User: Here is a target, a DUF6883 domain-containing protein from Bacillota: MGTGYSGNYTNTKGSNTPVSKTGDVRYSHKKTVDYLLNPNHPQGGSKAKFMKDVLGYTQKDAKLFHKNVVSAIQGKTPDKTTTSQYGTKHTYNTELISKSGAKVKANVVVVIQRDNGRTTYKIVTVYPGKKD

And here is a 94-residue starting minibinder: QNFDDGNLSPREKRQLKRLLRRKFRRFKRRLKRMLRRKLRRLERAFFRMLDEIDFDDEEMGPLDQVDVMFSMLKNKFGLSDEVQDIFDEIFYND

How does it sit?

Reply: The structures and binding outcomes I describe all come from computation, not measurement. Binder helix 3 lies across the target's strands, with V68 against target V111 and V124, and D64 and D67 paired with target lysines. Helix 4 faces target R26 with D81, D85 and D88, while helix 2 reaches target Y86. Each round is compared with the baseline, the best design so far.

User: Would ordering D85Q with D88Y give me a better binder?

Reply: No, a far worse one is predicted. Both helix 4 aspartates form salt bridges with target R26 in the baseline, and D88 also hydrogen-bonds to target S28. The variant has no reliable pose, but losing negative charge beside that arginine is a plausible cause.

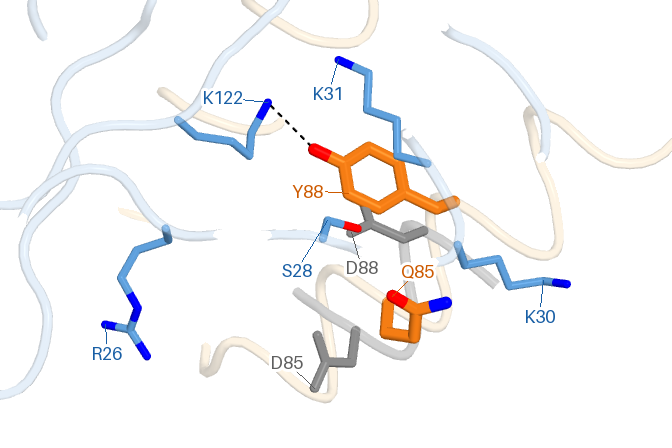
D85Q and D88Y near target R26, S28 and K30, with old side chains gray, new ones orange and target residues blue. In every panel, a dashed line is a polar contact in that particular model; only those that persist from model to model count as bonds in the text.

User: Tell me whether L63F, K74D and S80N affect binding.

Reply: They don't appear to in the predictions, so the baseline stays. In helix 3, F63 keeps leucine's contacts with target Y35 and Q43 and adds H41. D74 trades a hydrogen bond to the backbone of target R114 for a salt bridge with that residue, and loop residue N80 bonds to its backbone. New contacts need not mean a gain.

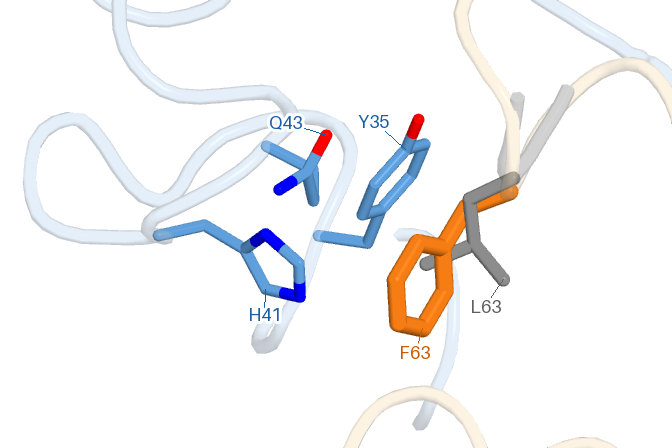
L63F beside target Y35, H41 and Q43.

User: Are V68F and D88T tolerated without loss of affinity?

Reply: No, predicted affinity is lost. F68 leaves target V124 for Y86, G87 and T88, while T88 on the binder gives up the bonds to target R26 and S28. The pose shifts, and binder D64 loses its salt bridge to target K47. The bulky ring, the missing charge or both could be responsible.

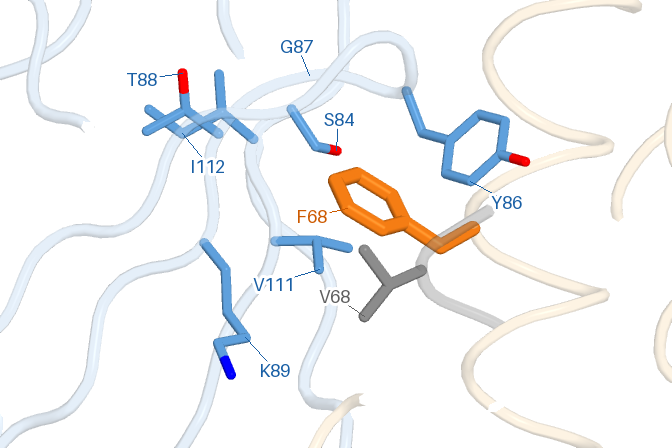
V68F among target Y86, G87, T88 and V111.

User: How do D64H and M69P affect the thermodynamic favourability of binding?

Reply: It is predicted to drop sharply, with no dependable pose. Histidine removes the carboxylate that binds target Y35 and K47. Proline replaces a methionine resting against target Y86 and, lacking a backbone NH, may disrupt helix 3. Either could be enough.

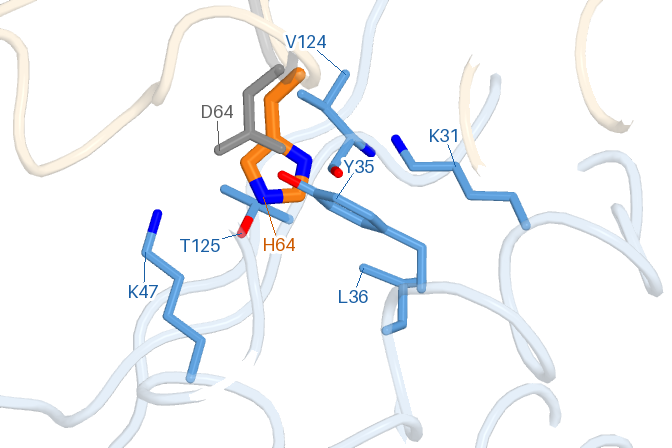
D64H near target Y35, K47 and T125.

User: Is the binder worse than the baseline after S80H and E89Y?

Reply: Yes, it is predicted to bind worse. Loop position 80 only grazes target D115, with histidine also brushing N116. Position 89 in helix 4 skims target K30 before and after. These faint contacts don't explain the loss.

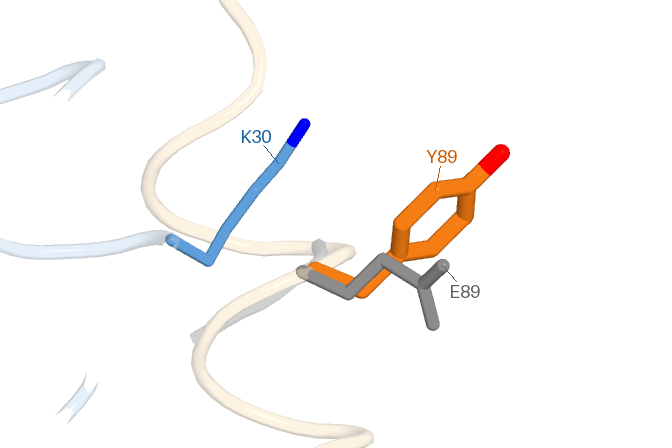
E89Y beside target K30.

User: Would ordering D64F, D67V and N75W improve on what I have?

Reply: No, the prediction is a worse binder in a different pose. These helix 3 mutations remove salt bridges to target K47, K31 and K122 and a hydrogen bond to the target's R114 backbone. F64 now meets target V109 and T125, V67 has no lasting contact, and W75 lands by target F50, V54 and P128. Hydrophobic contact seems a poor substitute for those polar links.

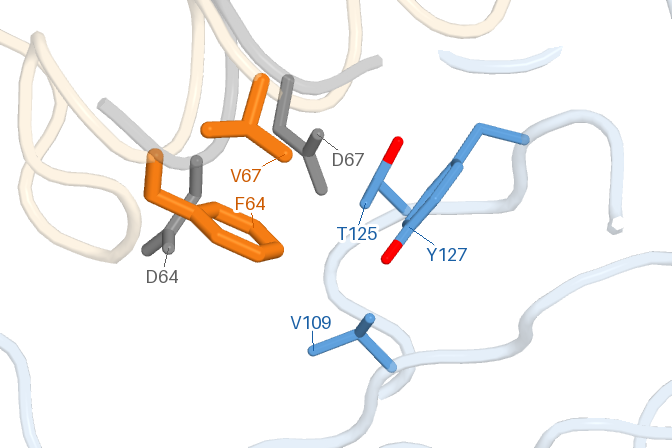
D64F and D67V with target V109, T125 and Y127, the old binder laid onto the new pose.

User: Tell me whether L63I with D64A affects binding.

Reply: It seems to: predicted binding weakens greatly, and no clear pose emerges. Isoleucine changes the shape presented to target Y35 and Q43, while alanine cannot make aspartate's bonds to target Y35 and K47. I suspect D64A more, since position 63 accepted phenylalanine, but neither is isolated.

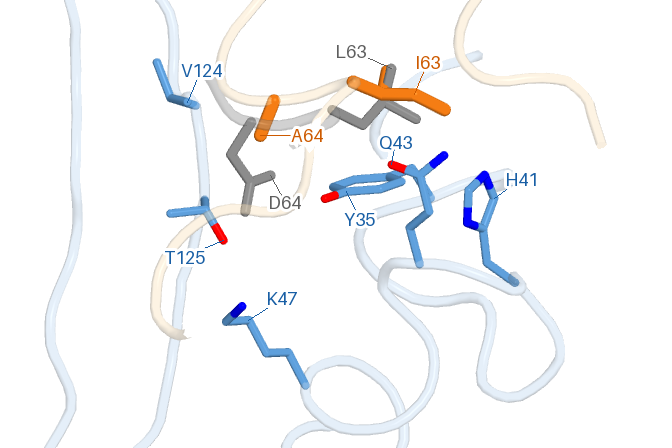
L63I and D64A near target Y35, Q43 and K47.

User: Is affinity preserved with D64Q and Y92H?

Reply: No, the predicted loss is large, and the pose is uncertain. Glutamine can hydrogen-bond but has no charge to pair with target K47. Histidine shrinks the helix 4 ring that lies against target K31 and Y35. Every replacement of D64 so far accompanies a loss.

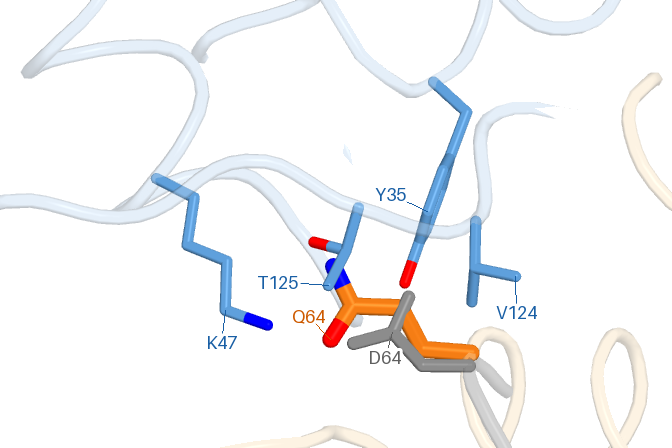
D64Q near target Y35, K47 and T125, the variant laid onto the earlier design's pose.

User: What happens to the favourability of binding with K74A and Y92H?

Reply: It goes down in the predictions. A74 loses the hydrogen bond to the target's R114 backbone and merely brushes Q113. H92 keeps tyrosine's contacts with target K31, Y35 and H41, though a smaller ring may fill the space less well. The pose survives here, which points to D64Q in the previous round's larger loss.

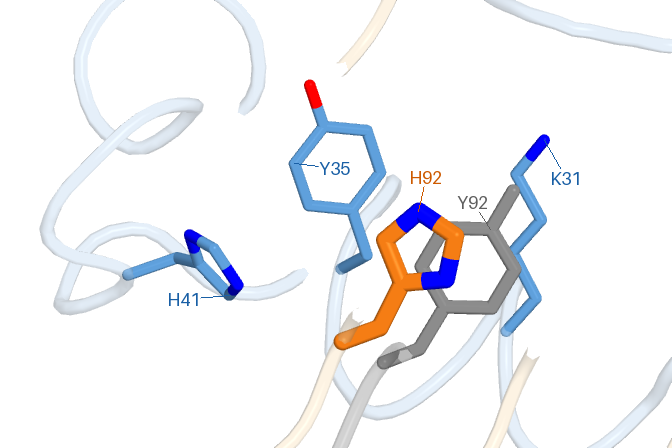
Y92H against target K31, Y35 and H41.

User: Does the binder fare worse than the baseline with L63F and D85K?

Reply: Yes, far worse by prediction. F63 makes the same contacts as in its earlier, neutral round, so suspicion falls on D85K. It swaps the salt bridge with target R26 for a positive side chain that finds no stable partner and may be repelled. Binder Q84 also loses its hydrogen bond to target K122.

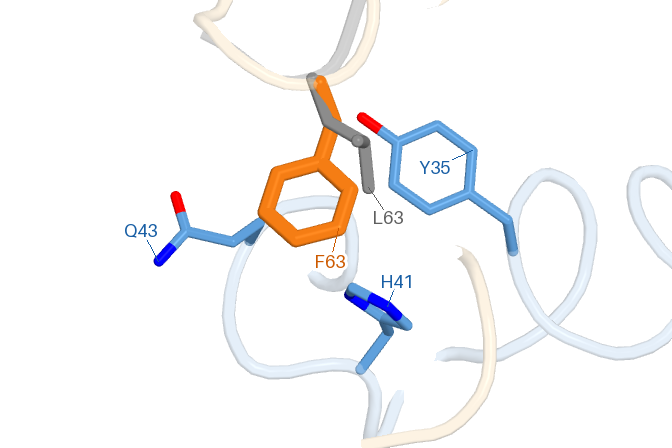
L63F next to target Y35, H41 and Q43.

User: Would ordering V68I with M72Q get me a better binder?

Reply: Yes, a better one is predicted, and it becomes the baseline. I68 keeps valine's contacts with target V111 and V124 and also reaches K89. Q72, a turn along helix 3, lies against target Y86 and G87 as methionine does. Isoleucine's extra carbon may improve the fit without phenylalanine's bulk, though the two mutations share the credit.

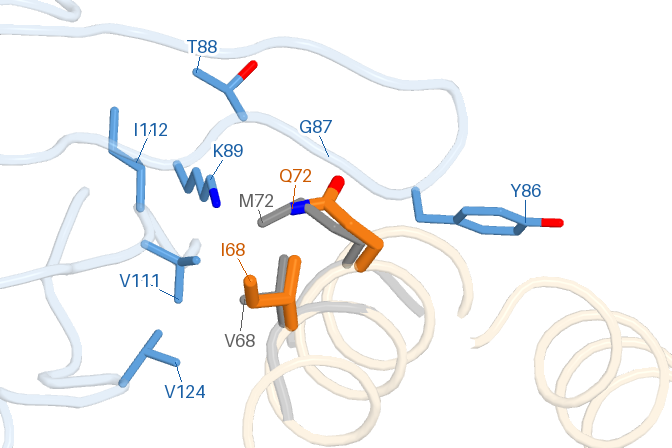
V68I and M72Q by target Y86, G87, K89, V111 and V124.

User: Tell me whether R33K and Q84E affect binding.

Reply: They don't appear to in the model, and neither is kept. Loop position 33 has no persistent target contact either way. In helix 4, Q84 touches target R26 and hydrogen-bonds to K122, whereas E84 forms salt bridges with both and bonds to Q113. The charge looks well matched, yet brings no overall gain here.

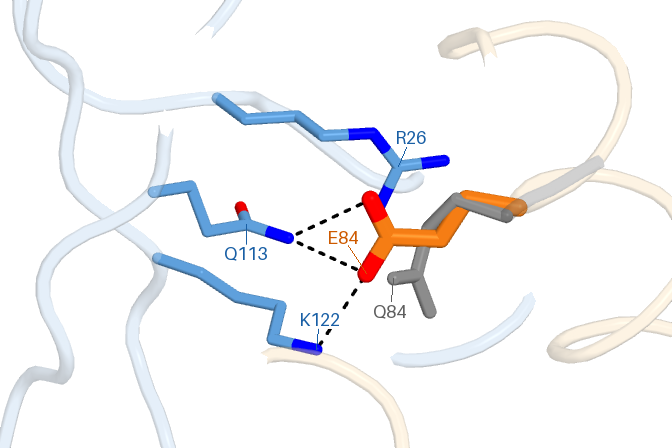
Q84E among target R26, Q113 and K122.

User: Are Q72K and D94Q tolerated?

Reply: Yes, with predicted affinity unchanged, so the baseline stands. K72 stays against target Y86 and G87 and adds a hydrogen bond to the target's Q85 backbone. At the binder's C-terminus, Q94 touches target P42 as aspartate does. Both positions seem to allow some variety.

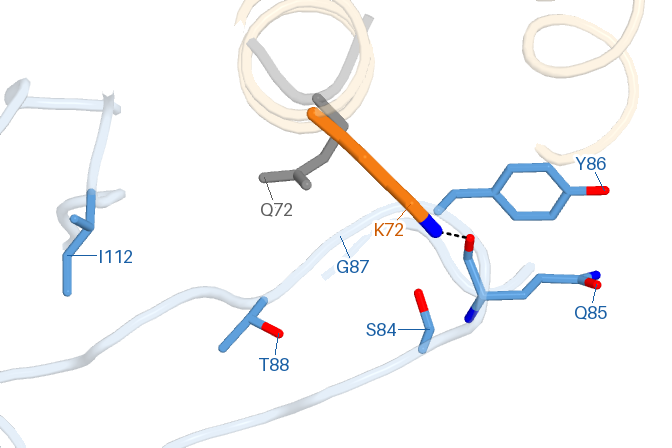
Q72K near target Q85, Y86 and G87.

User: How is the favourability of binding affected by D4E, V83I and Q84E?

Reply: It is essentially unaffected in the predictions, so none is carried forward. E84 again pairs with target R26 and K122. Position 4 in the N-terminal loop and position 83 in helix 4 make no steady target contact before or after.

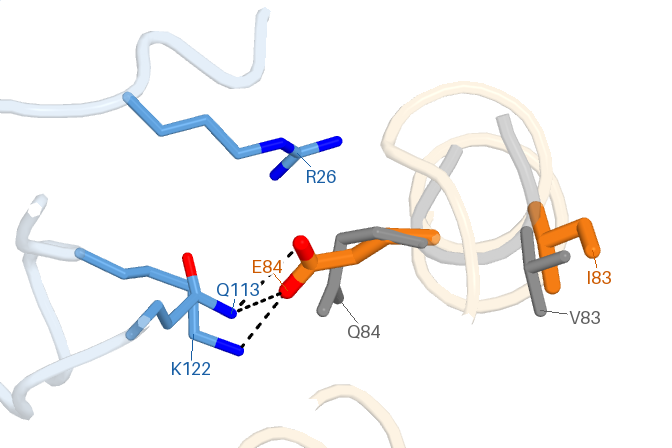
V83I and Q84E, with target R26, Q113 and K122.

User: Is the binder worse than the baseline after D4E, L35S and Q84E?

Reply: No, it is predicted to bind far better, and this becomes the baseline. E84 repeats its bonds to target R26, K122 and Q113, and E4 now makes a backbone-to-backbone hydrogen bond with target P42. Binder loop position 35 has no steady contact as leucine or serine. The previous round differs only in having V83I instead of L35S, so serine may act indirectly, or isoleucine may have masked a benefit. The contacts don't explain the size of the gain.

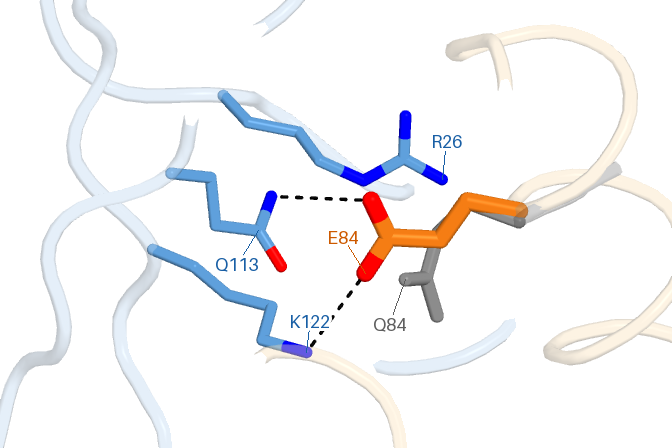
Q84E with target R26, Q113 and K122.

User: Would ordering S71D, Y92H and D94Q give me something better?

Reply: No, a worse binder is predicted. In helix 3, D71 turns serine's hydrogen bond with target K122 into a salt bridge and still bonds to Q113, but no longer nestles against it. H92 retains tyrosine's contacts, while Q94 only brushes target P42 and its neighbours. Binder M60 and I68 also lose some packing, so the fit may be looser despite the added charge pair.

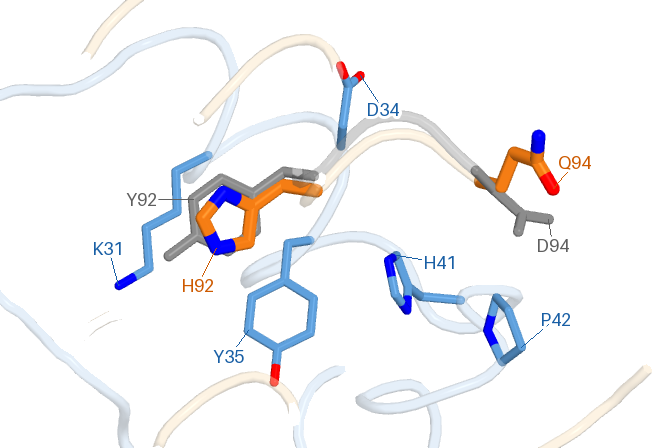
Y92H and D94Q near target K31, Y35, H41 and P42.

User: Tell me whether E4H, M69R and Y92Q affect binding.

Reply: They seem to: predicted binding weakens. H4 loses the backbone bond to target P42. R69 still touches target Y86, and Q92 keeps tyrosine's partners without its aromatic ring. Binder D67 and S71 also lose hydrogen bonds to target K122. The blame can't be assigned to one mutation.

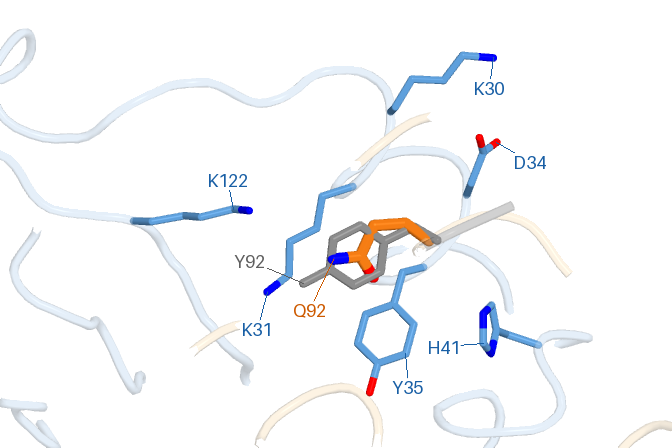
Y92Q beside target K31, Y35 and H41.

User: Which design is best overall, and what does this target want?

Reply: The best carries D4E, L35S, V68I, M72Q and Q84E. It is predicted to bind far better than the start, with a confidently modelled interface.

Its sequence is: QNFEDGNLSPREKRQLKRLLRRKFRRFKRRLKRMSRRKLRRLERAFFRMLDEIDFDDEEMGPLDQVDIMFSQLKNKFGLSDEVEDIFDEIFYND

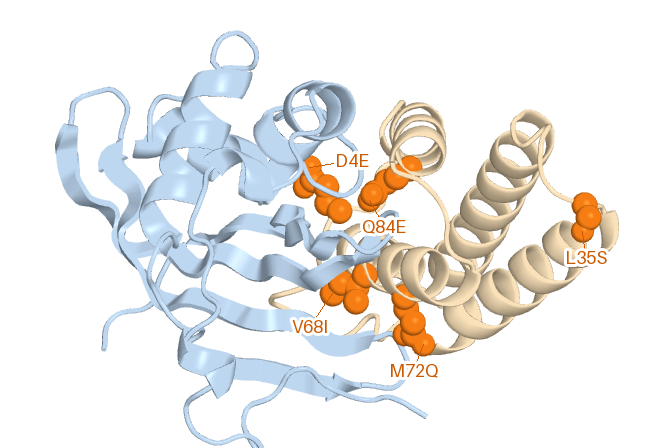
The whole final complex, with the target pale blue, the binder pale orange and side chains that differ from the start as orange spheres.

The predictions favor acidic side chains facing the target's positive ones: binder D64 at K47, D67 at K31 and K122, and D81, E84, D85 and D88 around R26. Between the target's V111, V124 and K89, they favor a medium-sized aliphatic residue such as binder I68. Binder Y92 suits target K31 and Y35, and every variant replacing it fares worse. S71 and N75 supply hydrogen bonds along the target strand around Q113. The best design also has E4 by target P42 and S35 away from the interface, while positions 63 and 72 appear more forgiving.

Because the mutations come in groups, each preference is an inference. The predictions argue against removing the charge at binder positions 64, 85 or 88, and especially against reversing it at 85. They also discourage proline in helix 3, a bulky ring at 68, and trading that helix's polar contacts for hydrophobic ones.